# Mutating an antibody Fv against a fatty acid-binding protein

The target was the liver-like fatty acid-binding protein from Phlebobranchia.

Target sequence: MVDAFLGTFVVETRNNFDGFMKGVGVPDEYIEIARKVFPTTEITKDGDSFTVKRIRPQKTTSNTFKLGEETEVETIKGDKVKVTINMVGSQMVTKGENYCVTTEMDGGKLKETITLKGHTLTRWSKRA

Starting Fv, with each chain numbered sequentially: VH: QVQLQESGAEVMKPGASVKISCKATGYVSKAGGMEWMKQRPGGGLEYIGEIMMLNGQAYYNEKFKGKATFTADTSSNTAYMQLSSLTSEDSAVYYCARNDTDKSYWGQGTTLTVSS VL: DIELTQSPATLSVTPGDSVSLSCRASQSEYTYLHWYQQKSHEPPRLLIKYTTQLLSGIPSRFSGSGSGTDFTLSINSVETEDFGMYFCGQSNLVSLTFGGGTKLEIK

The two are predicted to dock like this:
Amino acid sequence: MVDAFLGTFVVETRNNFDGFMKGVGVPDEYIEIARKVFPTTEITKDGDSFTVKRIRPQKTTSNTFKLGEETEVETIKGDKVKVTINMVGSQMVTKGENYCVTTEMDGGKLKETITLKGHTLTRWSKRA
Amino acid sequence: QVQLQESGAEVMKPGASVKISCKATGYVSKAGGMEWMKQRPGGGLEYIGEIMMLNGQAYYNEKFKGKATFTADTSSNTAYMQLSSLTSEDSAVYYCARNDTDKSYWGQGTTLTVSS
Amino acid sequence: DIELTQSPATLSVTPGDSVSLSCRASQSEYTYLHWYQQKSHEPPRLLIKYTTQLLSGIPSRFSGSGSGTDFTLSINSVETEDFGMYFCGQSNLVSLTFGGGTKLEIK
């Protein structure tokens, strides 16, 4: 089940991108820049440890974690937050203060529902 | 061992175009980007832009839009930068680079001389 | 536009000295600060990214600090191999701007 998320995915489409970015306080200038960028996500596993790499021009982040253990991640806005990542049914759920990401497979694509400070963005990434 | 191998030095006339190549050998993530930098005599560095090797999506510094064009051949791990309408201001050393999470790789540079 | 001011322009030291190189940025939001070294006749190399993150293989005598618009590269006990140019760079998602550099030279 968790192995379904392993691989390399490129963001293809997003729902409510501008509304989300404005809602969480990103200035219009940076929304215009971010709109042009379609990140790649690499998800790998070594034993009980997962590594998620978020690859963008000029910004690549990597987070290695075990399910159920607190870790630090960077939000889509760029803030660092402490979260715990667990499987809930077929979904991988990242949860922290005012921040939640639900990750699931949707027709072979990686679907991420991102809620930050009460604002929600959904994006779909195709497997590469 | 990862290496970035750039094409050789070029001497060009004003108005011409040139294509510089950068080939990655060894293991490097297919998802990363190839960055391009310019360094003129006197040492200043300028960022030209980046091409994402997996899908060919290019991101240009606004200063270089219309001057530089990136392409990639993913099967050979080779990126290309074409510089058009050359002037003496384009005389410089051009570097390609790849940056991963904790590693950075740079080509040895391609010297371009534009003279009449 | 992002502008980076590096100081001093030249820093002359004896091996064993500890030094600090300064980079001041005109803006800080949604940007990331990096440090590069370039030895004579070599390509640049990335030493530190995101203000403090030392790249693999870079000696621990190098460290980065700073916040907002003021950033510092520190070299504890300079070695002969450290002489050369040092650049700061500030990136956002689609651009990267370099400072003018600081030349670290032997006294």

All structures and mutational effects described here were predicted by computer, not measured.

## 1. Light-chain S95T

Light-chain S95T was predicted to be harmless. Serine at this CDR-L3 position only grazed target Q58, and threonine did the same, so the extra methyl group apparently found little to do. The starting design remained the parent.

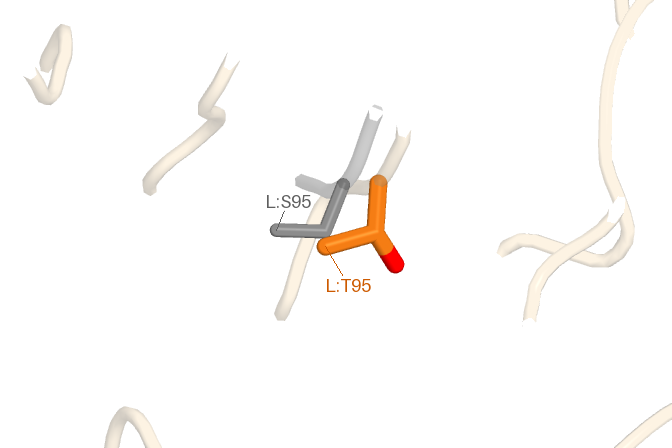
Light-chain S95T, with the old side chain gray and the new one orange; target residues, blue in these close-ups, are too distant to appear here. Throughout, dashed lines are the polar contacts of just the one model drawn; a bond that most other predictions lack is treated as absent in the text.

## 2. Heavy-chain E50R + light-chain Y30R + L93M

Together, these mutations were predicted to be very harmful. In the parent, heavy-chain E50 hydrogen-bonded to target Q58 and lay against P57. Light-chain Y30 touched target V26, P27 and Y30, while light-chain L93 touched target A34, V37 and R56. The variant could not be placed reliably on the target and was discarded. Charge reversal beside target Q58 was a plausible cause, but was not tested alone.

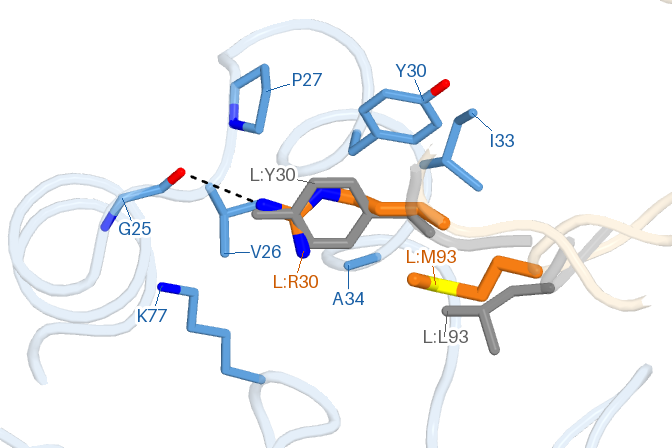
Light-chain L93M and Y30R near target V26, P27, Y30, I33 and A34.

## 3. Light-chain Y30F

On its own, light-chain Y30F was predicted to be harmless. Phenylalanine in CDR-L1 kept the tyrosine's packing against target V26, P27 and Y30, suggesting that the hydroxyl contributed little. The parent was unchanged.

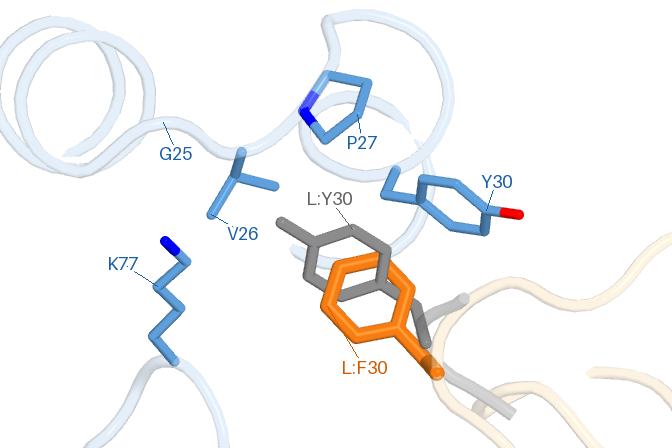
Light-chain Y30F beside target V26, P27 and Y30.

## 4. Light-chain E29T

The prediction for light-chain E29T was harmful. The backbone of this CDR-L1 glutamate had hydrogen-bonded to target Y30, whereas threonine made no lasting contact. Light-chain L93 also lost touch with target V37 and R56. Because the lost bond involved the backbone, the β-branched threonine may have acted indirectly by shifting the loop. The mutation was rejected.

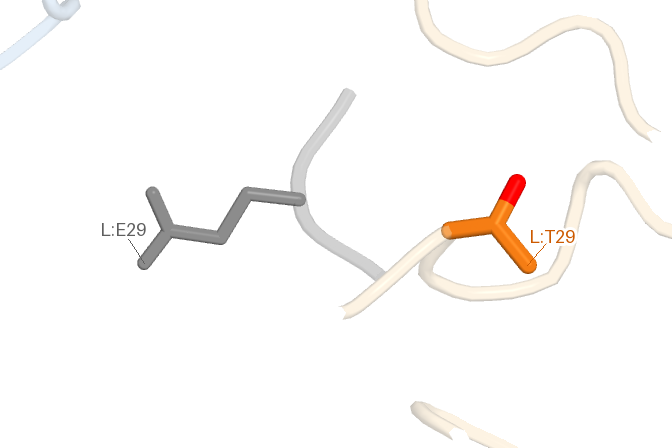
Light-chain E29T, with the old binder overlaid on the new pose and no target residue near enough to draw.

## 5. Heavy-chain G32L

Heavy-chain G32L was predicted to be helpful. Glycine in CDR-H1 had scarcely reached target I55, a hydrophobic strand residue, but leucine packed against it. Covering this nonpolar surface probably accounted for the gain, and the variant became the parent.

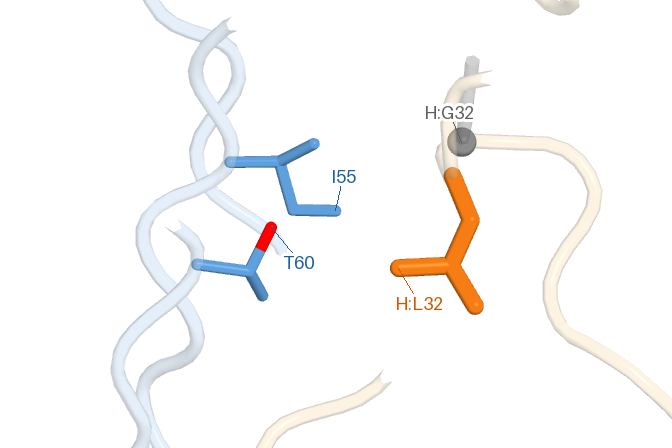
Heavy-chain G32L with target I55 and T60.

## 6. Heavy-chain E35H + D100T + light-chain Y32K

This combination was predicted to be harmful. At heavy-chain position 35, a hydrogen bond to target Q58 gave way to simple packing. Heavy-chain D100T removed the CDR-H3 salt bridge to target K53. Light-chain Y32 had both packed against and hydrogen-bonded to target K59, but its replacement, a lysine of like charge, held no contact. Any of these losses could have mattered, and the parent was retained.

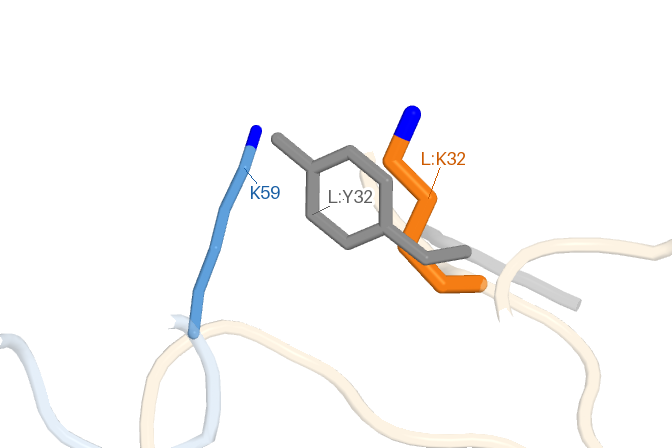
Light-chain Y32K beside target K59.

## 7. Heavy-chain N99K

A harmless outcome was predicted for heavy-chain N99K. The CDR-H3 asparagine had only brushed target T60, while the longer lysine hydrogen-bonded to target Q58. The light-chain L93 backbone also gained a bond to Q58, but heavy-chain E50 lost its bond to that residue's backbone. The changes appeared to offset one another, and the mutation was not adopted.

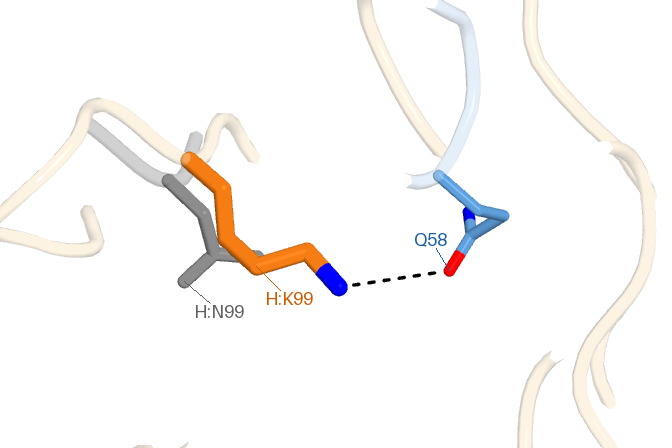
Heavy-chain N99K with target Q58.

## 8. Heavy-chain N55Q

Lengthening a CDR-H2 side chain with heavy-chain N55Q was predicted to be helpful. Asparagine had made only marginal contact with target V10. Glutamine packed against that valine and hydrogen-bonded to the backbone of target F38, so one more methylene seemed to bring the amide within reach of a partner. Heavy-chain T101 also gained contact with target K53, although light-chain L93 left target V37. This variant became the parent.

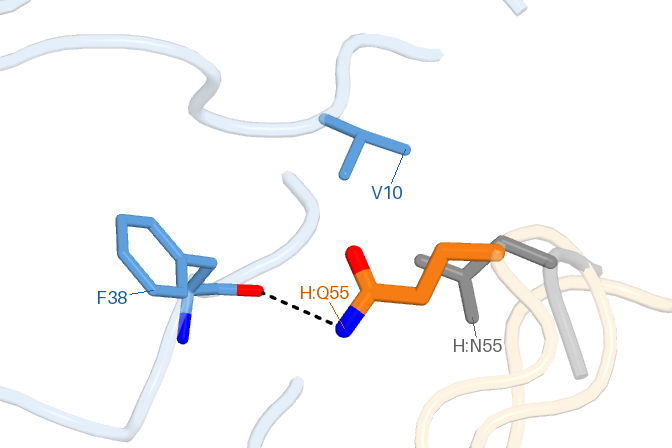
Heavy-chain N55Q with target V10 and F38.

## 9. Light-chain V94T

Light-chain V94T was predicted to be harmless. Valine in CDR-L3 touched target I33 and P57, and the similarly shaped but more polar threonine kept only P57. This position's contact with the helix at I33 seemed dispensable. The parent stayed in place.

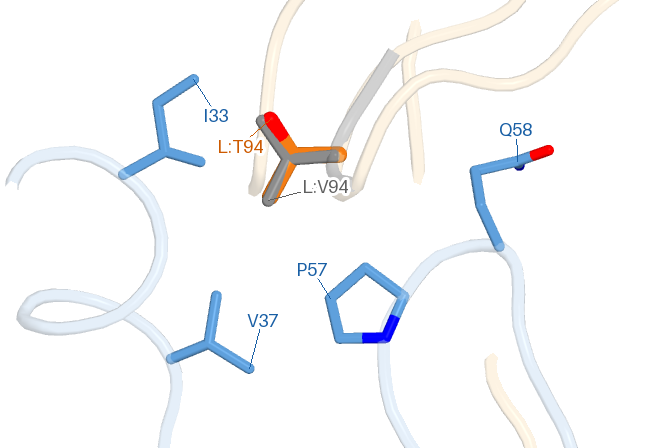
Light-chain V94T near target I33, V37, P57 and Q58.

## 10. Heavy-chain A31K + D100Y + light-chain Y30F

These mutations were jointly predicted to be very harmful. Heavy-chain A31 had packed against target E42, and lysine added a salt bridge to it. Heavy-chain D100Y exchanged the salt bridge to target K53 for packing and hydrogen bonding at Q58. Light-chain F30 stayed against target P27 and Y30, also reaching V26 and K77.

Elsewhere, heavy-chain S29, Q55 and Y59 lost hydrogen bonds to target E42, F38 and K36, respectively. Since light-chain Y30F had been harmless in variant 3, the heavy-chain mutations were the likelier cause, though they could not be separated. None was kept.

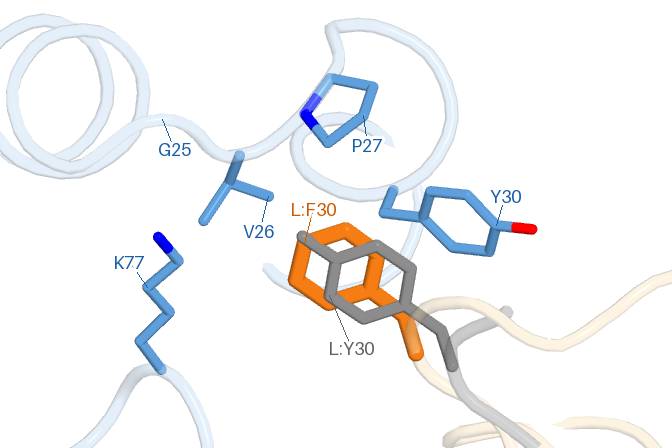
Light-chain Y30F among target V26, P27, Y30 and K77.

## 11. Light-chain S91D

The effect of light-chain S91D was predicted to be very harmful. Like serine, aspartate in CDR-L3 packed against target Q58, but heavy-chain T101 lost its contacts with target K53, T60 and T61. A charged group in this confined site may have disturbed the seating of CDR-H3. Serine was retained.

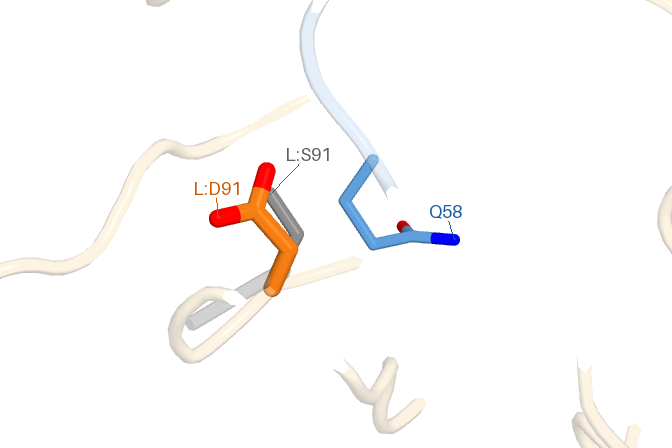
Light-chain S91D beside target Q58.

## 12. Light-chain S91Y

Light-chain S91Y, too, was predicted to be very harmful. Tyrosine kept the contact with target Q58 and added packing against P57 and a hydrogen bond to its backbone, while heavy-chain T101 again lost target K53. The new contacts did not explain the outcome. With both larger replacements rejected, this position seemed to need a small residue.

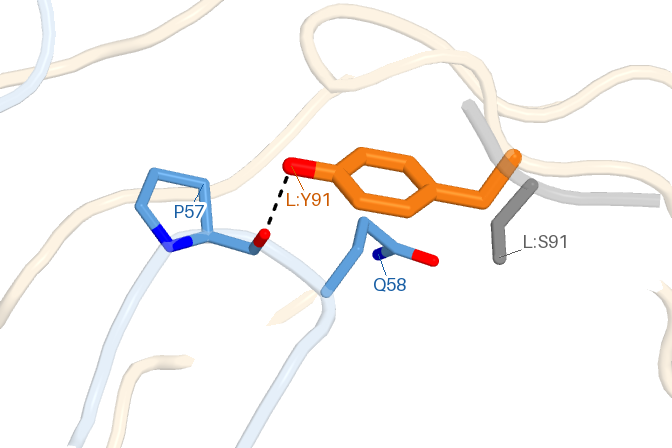
Light-chain S91Y with target P57 and Q58.

## 13. Light-chain Y30N

Removing the aromatic ring with light-chain Y30N was predicted to be harmless. Tyrosine had touched target P27 and Y30, whereas asparagine touched only Y30. Even the ring therefore appeared unnecessary here. The parent did not change.

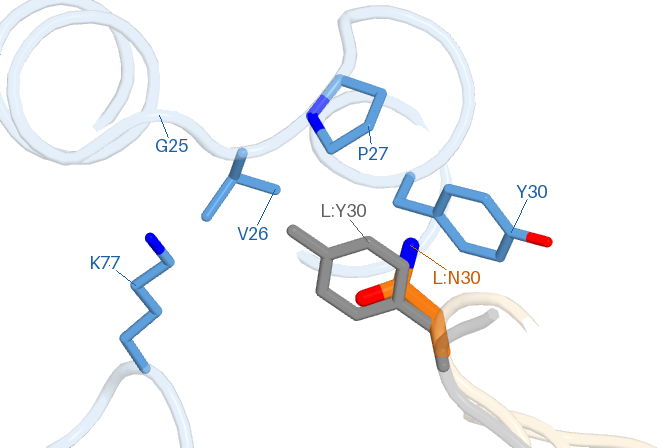
Light-chain Y30N near target P27 and Y30.

## 14. Heavy-chain G56R + Q57I + T101V

This set of heavy-chain mutations was predicted to be helpful. In CDR-H2, position 56 had no lasting target contact before or after, and position 57 went from none to a glancing touch on target F38. In CDR-H3, valine preserved the threonine's packing against target K53, T60, T61 and S62.

Heavy-chain A31, L54 and Y59 gained contacts with target T40, V10 and K36, respectively. A better-seated CDR-H2 or a less polar position 101 could explain the gain, but no mutation was isolated. All three passed into the new parent.

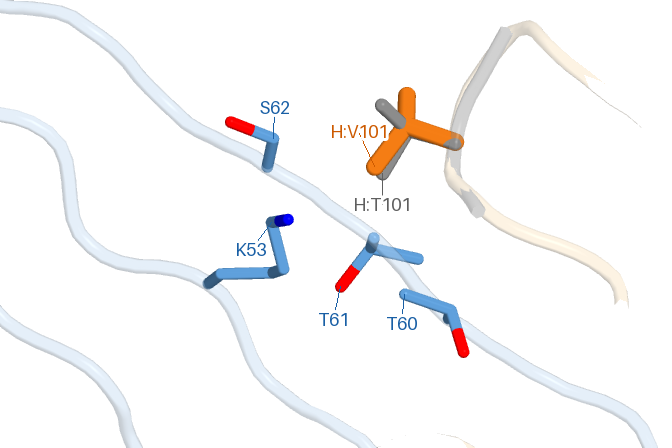
Heavy-chain T101V against target K53, T60, T61 and S62.

## 15. Heavy-chain L54Q + V101L + light-chain Y30F

Combined, these mutations were predicted to be very harmful. Heavy-chain L54Q gave up packing on target V10 and merely grazed A128. Heavy-chain V101L kept target T60 and S62 but lost K53 and T61. Light-chain Y30F gained target V26 but lost a hydrogen bond to the G25 backbone. Heavy-chain L32 also separated from target I55. Poorer heavy-chain packing was a likely explanation, and the variant was set aside.

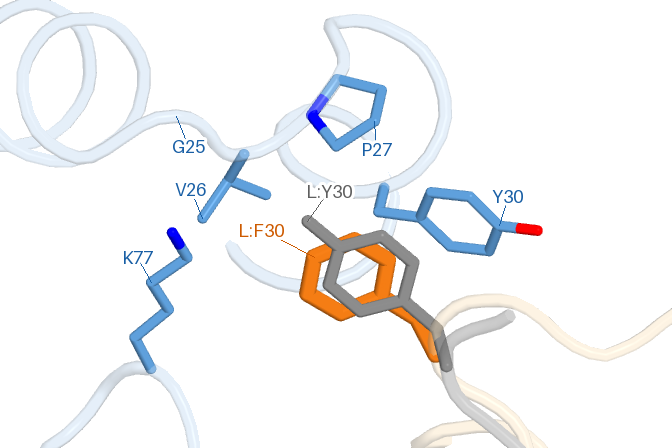
Light-chain Y30F near target G25, V26, P27 and Y30.

## 16. Light-chain Y30F

Tested alone on the same parent, light-chain Y30F was predicted to be harmless. The hydrogen bond to the target G25 backbone disappeared, while the ring kept target P27 and Y30 and added V26 and K77. This pointed to the heavy-chain mutations as the source of the harm in variant 15. Tyrosine was retained.

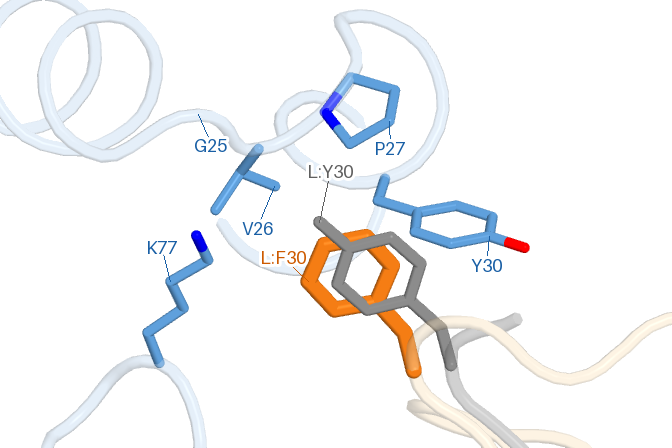
Light-chain Y30F with target G25, V26, P27, Y30 and K77.

## The final design and the target's preferences

Variant 14 was the best design, carrying heavy-chain G32L + N55Q + G56R + Q57I + T101V. It was predicted to be far better than the starting Fv, with a confidently modelled interface.

Final sequence: VH: QVQLQESGAEVMKPGASVKISCKATGYVSKALGMEWMKQRPGGGLEYIGEIMMLQRIAYYNEKFKGKATFTADTSSNTAYMQLSSLTSEDSAVYYCARNDVDKSYWGQGTTLTVSS VL: DIELTQSPATLSVTPGDSVSLSCRASQSEYTYLHWYQQKSHEPPRLLIKYTTQLLSGIPSRFSGSGSGTDFTLSINSVETEDFGMYFCGQSNLVSLTFGGGTKLEIK

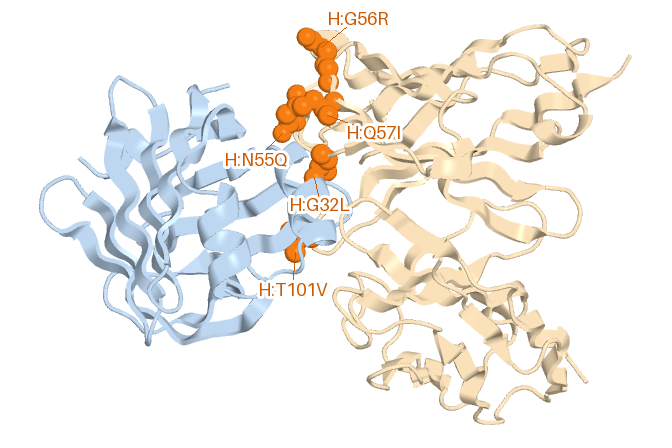
The final complex, with the target pale blue, the binder pale orange and side chains that differ from the start shown as orange spheres.

The interface centered on the target's P57–Q58 loop, held by hydrogen bonds from heavy-chain E35, Y47 and E50 and packing from heavy-chain M52 and Y59. Beside it, the predictions favored a small, neutral residue at light-chain 91, and glutamate over threonine at light-chain 29.

The clearest gains came from side chains that reached underused surface: a hydrophobic leucine at heavy-chain 32 for target I55, and a glutamine at heavy-chain 55 for target V10 and the F38 backbone. With less certainty, since they changed only in combinations, the predictions favored leucine at heavy-chain 54, an acid at heavy-chain 100 facing target K53, a compact β-branched residue at heavy-chain 101, and tyrosine at light-chain 32 against target K59.

Light-chain positions 30, 94 and 95 tolerated the single mutations tried but gained nothing. The predictions argued against placing charge or bulk at light-chain 91, and against combinations that disrupted the Q58 hydrogen bonds, the K53 salt bridge or the heavy-chain packing, even when new contacts appeared in exchange.